Nanobody designs against a Vibrio DUF2057 protein

The site on this DUF2057 family protein from the Vibrio harveyi group mixes acidic, basic and nonpolar residues across strands and loops. A binder has to cover the nonpolar surface while offering partners to the polar groups it shields from water. None of these binders has been made or tested, and all structures and binding effects are predictions.

Target sequence: MQLSLKVAMALSVLASTNLYAATTLVVPEDVKLLAVNMEKPKLEGGLFSDEKTIEIPDGTNQIVFKYQPEFEINDNIKNVYGDVIIAKFDVKNEELKFELPEFKTYRQAETNISPLKWQLLDSKGQPIDSC

Starting nanobody: QVQLQESGGGLVQPGGSLRLSCAASGFTVSDYAMGWFRQAPGKEREFVAASSSGGSSTNYADSVKGRFTISTDNAKNTVYLQMNSLNSGDTAVYYCAASKDGAFRFVGEKMYDYWGQGTQVTVSS

The two are predicted to dock like this:
């Protein structure tokens, strides 16, 4: 019992590190994440996943991304590329998702993608402060 | 020039119903994402409901889900918010908003390009 209690306390510390795990950023297929805190991001998820994730530290983070939605035009695939966005936010123990414009047509995206309207949402779908 | 004009606010008893209207001019409602927001005294403006362009998809704040319904009438170029089972927590100025990007279910107010002046809804016992 004492050894299992000591092991349980050590395992509780490891489980507590999961509880203290950093914030998760969900990266949709149409978002190219270029940097996190001045470093190249290492995304997690299957090769064919529509969304990938990255674990980032709690607290202040800076990300660099661009929005690049795809459109089918006469059986061809074309992207519209938004500007590179540098964003800063301060959160802890959250799952963050992007809220992005969903353009219906290629022309609508070309016209309206810049300046990009975007937000980050927490796991409850509420906007967080970002700049 | 784009304009949004809300109407249909007023005083209502708890458990009652109201339907808000948002008449749009200068654009076609079916081409825009439409949203409703509200601001209670001393609070920040909060998301209530949104409808995608064309009205095919909707989103609601948890506090109003099942009680409020957003809808559109393309012939009248008007968006509605049907509010049922009202309670004192629903007392607020209600704002209509539009986004020209055509995206649906925007929660954040900075995603909307055009705003109405608001209509007061008061739920009092």

Numbering runs sequentially along each chain and follows no antibody scheme. The starting nanobody, the first parent sequence, meets the target mainly through CDR3, which lies along target residues E99 to F103 and reaches K117, W118 and Q119. Each design is compared with the parent sequence and replaces it only by ranking better.

Design 1 combines S99Y, F106V and G108P. Binder S99 grazes target K117, F106 rests on target E99, L100 and P101, and the G108 backbone hydrogen-bonds to E99. The design underperforms in silico, with no reliable placement on the target. Proline lacks a backbone NH and may break the E99 bond, though the other swaps could also contribute.

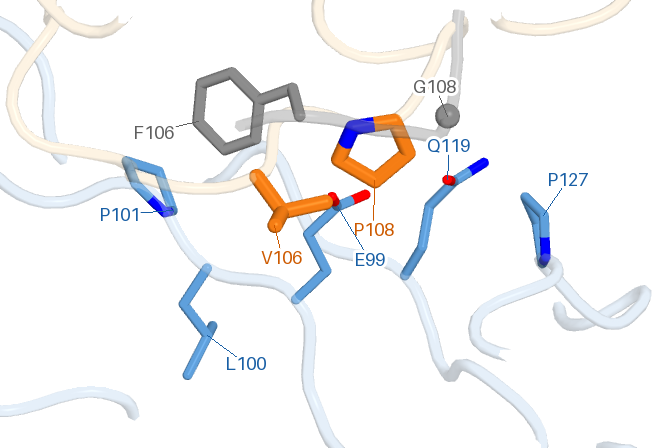
F106V and G108P overlaid on the parent pose near target E99, L100 and P101, with old side chains gray, new ones orange and target residues blue. The close-ups each come from a single predicted structure, whose polar contacts are dashed; the text goes by what most predictions agree on, which may be fewer bonds.

Design 2 makes K110R and M111G. Binder K110 touches target Q119, while M111 nestles among target E99, L100, P101, K117 and W118. Predicted affinity falls, and the binding geometry is uncertain. Glycine would vacate the space methionine fills, a plausible cost that cannot be separated from the arginine swap.

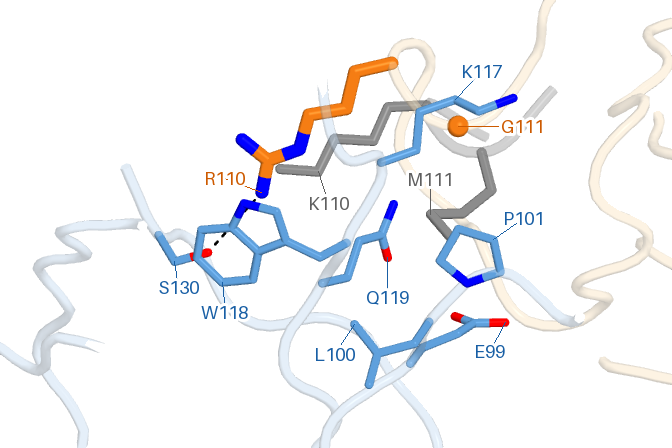
M111G and K110R with target E99, L100, P101, K117, W118 and Q119.

Design 3 carries K100S, G108N and K110N. The backbones of binder K100 and G108 hydrogen-bond to target Q108 and E99 respectively, and K110 lies against target Q119. This combination ranks worse and yields no dependable contacts. Losing two positive charges, or the flexibility of glycine, may be responsible.

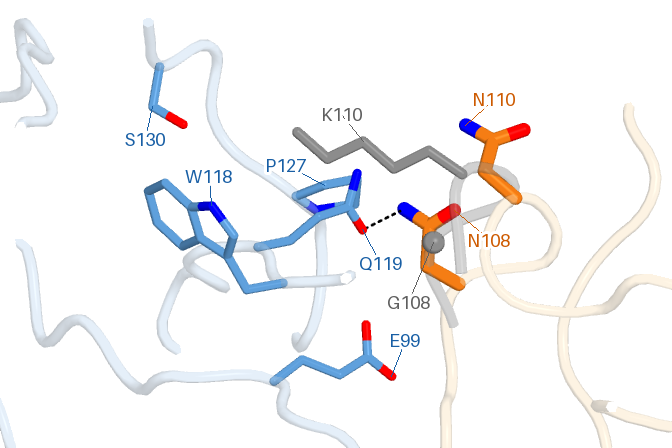
G108N and K110N beside target E99, W118, Q119 and P127.

Design 4 pairs V107I with K110R. Binder V107 touches target P127 and bonds through its backbone to target E99, while K110 contacts target Q119. The pair is computed to be unfavorable, and its pose is unresolved. Both swaps keep their chemical class but add bulk, so crowding is one possibility.

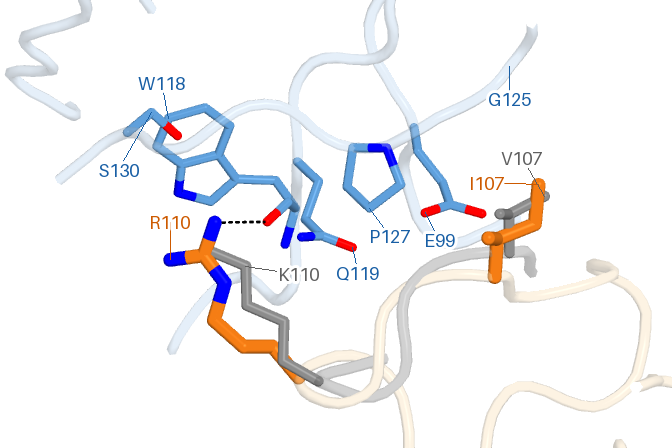
V107I and K110R near target E99, Q119, G125 and P127.

Design 5 is the single swap S99R, at a serine that only brushes target K117. It ranks worse, and no clear docking emerges. Arginine might repel K117, or it may simply be too large, which would also fit the tyrosine in design 1.

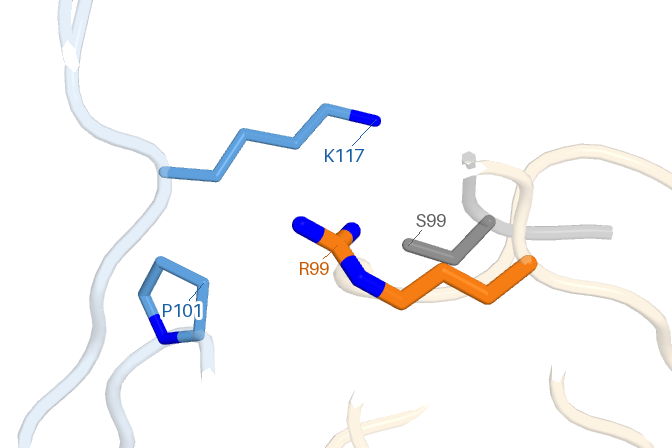
S99R alongside target P101 and K117.

Design 6 combines D101T, R105H and F106L. Binder D101 touches target F103 and forms a salt bridge with target K117. R105 hardly reaches target E99, and F106 covers target E99, L100 and P101. Predicted affinity rises sharply, and this becomes the parent sequence.

T101 gives up the salt bridge and rests against target F103 and N112. H105 contacts target K97, E99 and L121 and hydrogen-bonds to the target F98 backbone, while the H105 and L106 backbones both bond to E99. Binder G102 and F104 gain backbone-to-backbone bonds with target E102 and L100 respectively, and F104 reaches target Y67. The loop appears to settle into a closer main-chain fit, though this design cannot assign that to one swap.

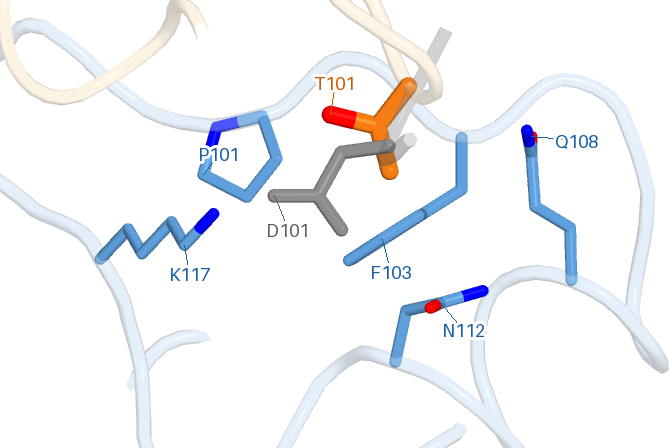
D101T among target P101, F103, Q108, N112 and K117.

Design 7 makes F104K and K110L. Binder F104 touches target Y67, L100 and E102 and pairs with the L100 backbone. K110 leans on target Q119 and bonds to it through the backbone. The design outperforms the parent sequence in silico, and both swaps are carried forward.

Binder K104 keeps the L100 pairing, lies against target P28, Y67 and L100, and adds a salt bridge to target D30 and a backbone bond to E99. L110 preserves both Q119 interactions. The binder K100 backbone switches from target Q108 to target K104, which loses its bond to binder S53. Lysine plausibly suits position 104 because its carbon chain covers nonpolar surface while its tip reaches an acid, but L110 may share the credit.

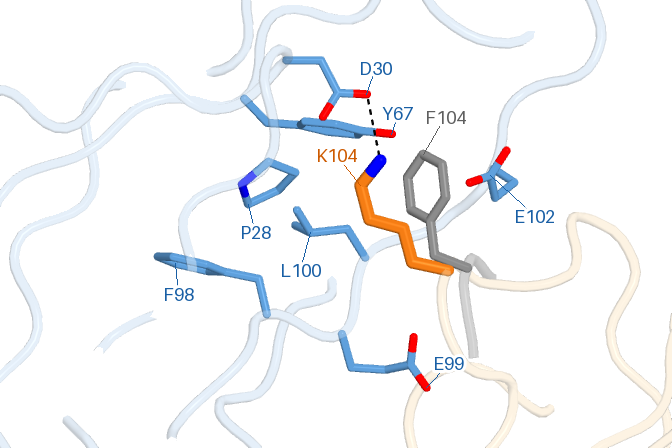
F104K with target P28, D30, Y67, E99, L100 and E102.

Design 8 carries A103N, K104Y and L106R. Binder A103 touches target E99, binder K104 bridges to target D30, and the L106 backbone bonds to E99. Predicted affinity falls steeply, leaving no trustworthy pose. Tyrosine cannot supply the salt bridge, and its two enlarged neighbors may further disturb the loop.

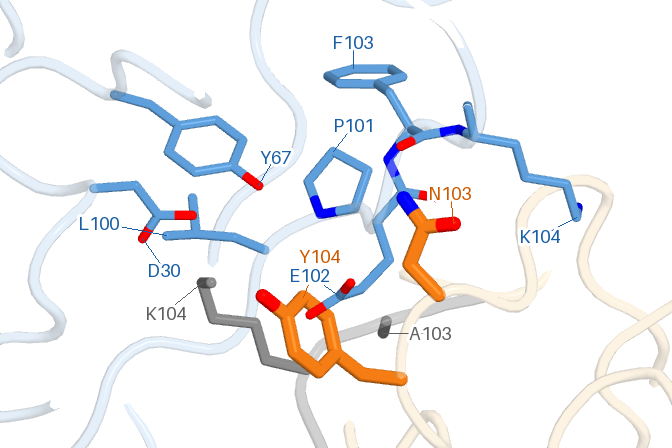
K104Y and A103N superimposed on the parent pose near target D30, Y67, L100 and E102.

Design 9 pairs T101S with K104G. Binder T101 sits against target P101 and F103, and binder K104 stretches past target P28, Y67 and L100 to D30. The result ranks far worse.

The pose shifts, and G104 makes no lasting contact. S101 keeps P101 and bonds to the target E102 backbone but leaves F103, while binder H105 loses target K97. The original bonds from binder S53 and K100 return, apparently without compensating. Loss of the lysine anchor is a likely cause, though it is not isolated.

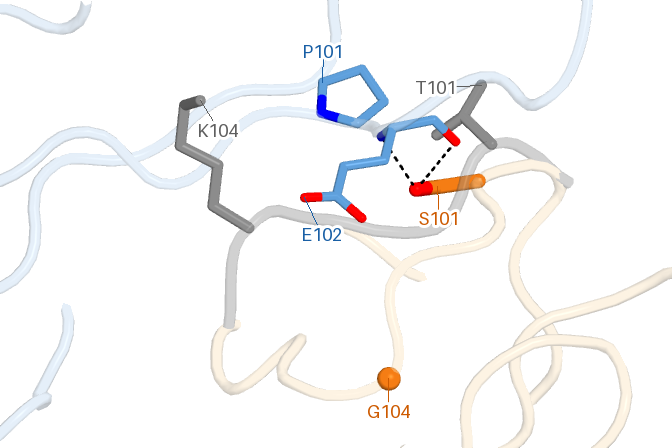
K104G and T101S near target P101 and E102, with the parent binder laid onto the new pose.

Design 10 is V107A alone. The valine now touches target L121 and G125, and its backbone bonds to target E99. The swap is computed to be favorable and joins the parent sequence. A107 retains only the backbone bond, so the contacts do not explain the gain. A smaller side chain may let the loop seat more easily, consistent with the bulkier isoleucine in design 4.

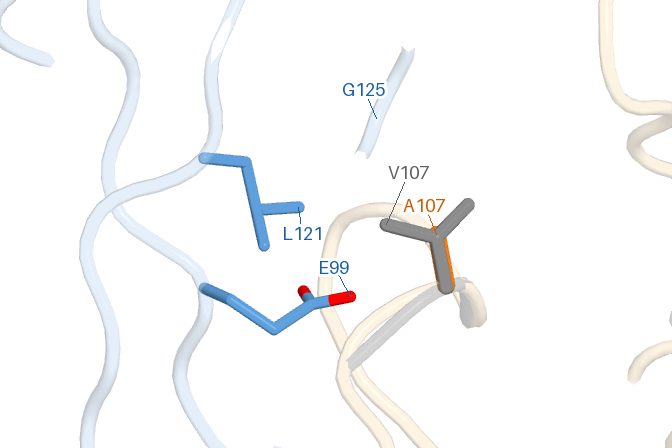
V107A beside target E99, L121 and G125.

Design 11 makes L106H and G108E, at two residues whose backbones bond to target E99. It underperforms by a wide margin in silico and cannot be placed with confidence. A new glutamate near E99 could be repelled, although proline and asparagine at 108 also appear in poorer designs, suggesting a broader need for glycine. The histidine's share is unknown.

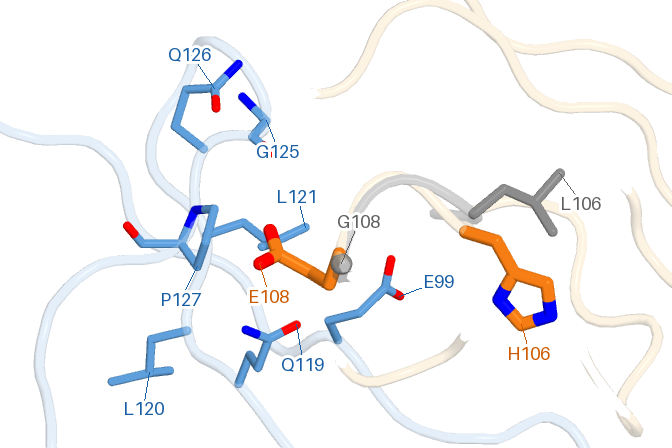
G108E and L106H overlaid on the parent pose near target E99, Q119, L121 and P127.

Design 12 restores two starting residues through K104F and H105R. Binder K104 holds the salt bridge to target D30, and H105 bonds to the target F98 backbone while touching K97, E99 and L121. Predicted affinity falls.

F104 keeps the lysine's packing and backbone bonds but lacks the salt bridge. R105 loses the F98 bond and gains a salt bridge to target E51, while bringing its positive charge close to target K97. With packing largely preserved, the polar changes probably account for the difference.

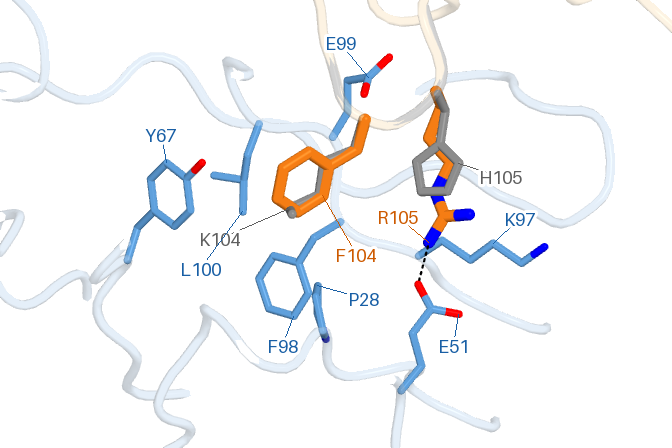
K104F and H105R among target P28, E51, Y67, K97, F98 and E99.

Design 13 combines G102I, K104L and A107K. Binder G102 skims target L100, P101 and E102, binder K104 lies on target Y67 and pairs with D30, and the A107 backbone bonds to E99. The set is computed to be strongly unfavorable, with no credible pose. Leucine cannot form the salt bridge, and bulk at the two small positions may add to the cost.

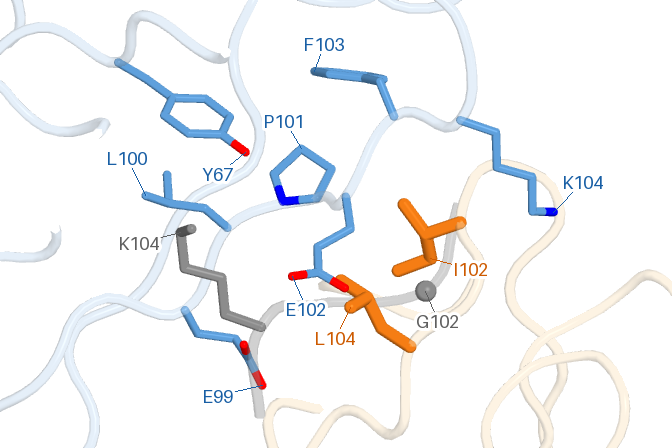
K104L and G102I placed on the parent pose beside target Y67, L100, P101 and E102.

Design 14 is the single reversion L106F, where leucine engages target E99 through its backbone. It ranks worse. F106 keeps that bond, and binder G102 gains a backbone pairing with target E102, but binder A103 loses contact with E99. The comparison isolates a preference for leucine, perhaps acting through loop shape, since the direct contact is unchanged.

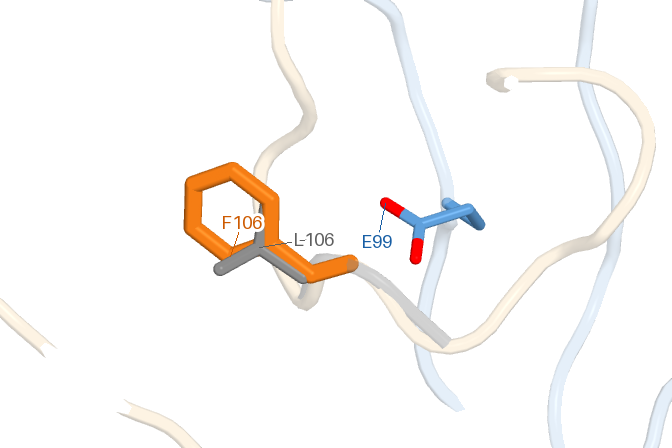
L106F next to target E99.

Design 15 pairs S53D in CDR2 with G102W. Binder S53 makes only glancing contact with target K104, as G102 does with target L100, P101 and E102. Predicted affinity falls sharply.

D53 finds no stable partner. W102 pairs with the target E102 backbone and rests on target K104, and the binder F47 backbone gains a bond to target Q126. However, binder K100 loses its bond to target K104, A103 leaves E99, and binder K104 leaves P28. Tryptophan may displace the loop, though the aspartate could also matter.

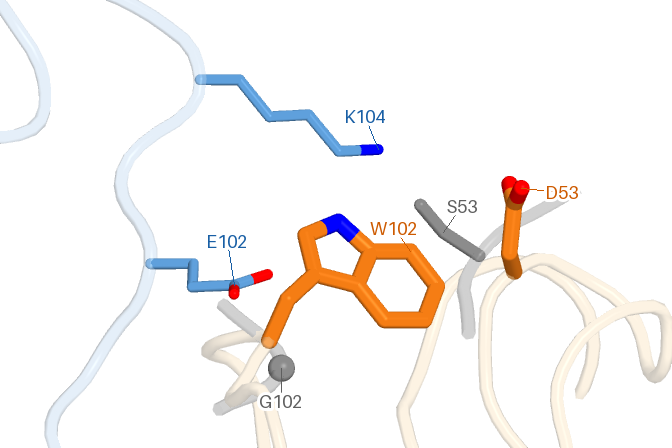
G102W and S53D with target E102 and K104.

The best overall is design 10, which carries D101T, F104K, R105H, F106L, V107A and K110L. It ranks far better than the start and has a confidently predicted interface.

Final sequence: QVQLQESGGGLVQPGGSLRLSCAASGFTVSDYAMGWFRQAPGKEREFVAASSSGGSSTNYADSVKGRFTISTDNAKNTVYLQMNSLNSGDTAVYYCAASKTGAKHLAGELMYDYWGQGTQVTVSS

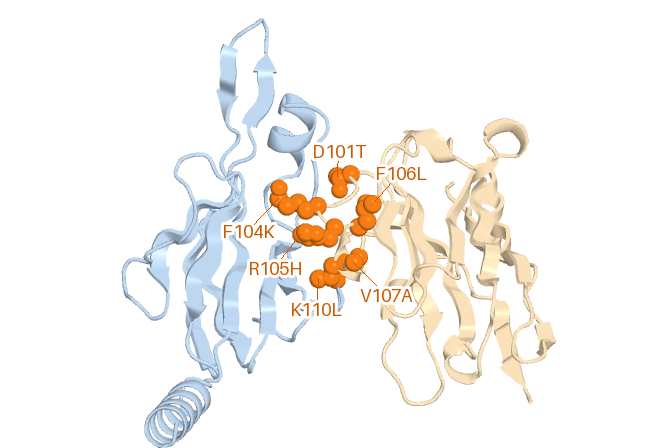
The whole final complex, with the target pale blue, the binder pale orange and side chains that differ from the start as orange spheres.

The predictions favor a CDR3 that presents its backbone to this target, with binder residues 104 to 108 bonding to target E99 and residues 109 and 110 to target Q119. They favor lysine at 104, crossing target Y67 to reach D30, and histidine at 105, bonding to the target F98 backbone. Threonine at 101, leucine at 110 and methionine at 111 supply packing, and binder D113 pairs with target K117. These choices rest on grouped swaps or modelled contacts alone, whereas single swaps support leucine over phenylalanine at 106, alanine over valine at 107 and serine over arginine at 99.

The changes to avoid, as far as these predictions go, are large side chains at binder positions 99, 102 and 107, replacement of G108, removal of the M111 side chain and loss of the positive charge at 104.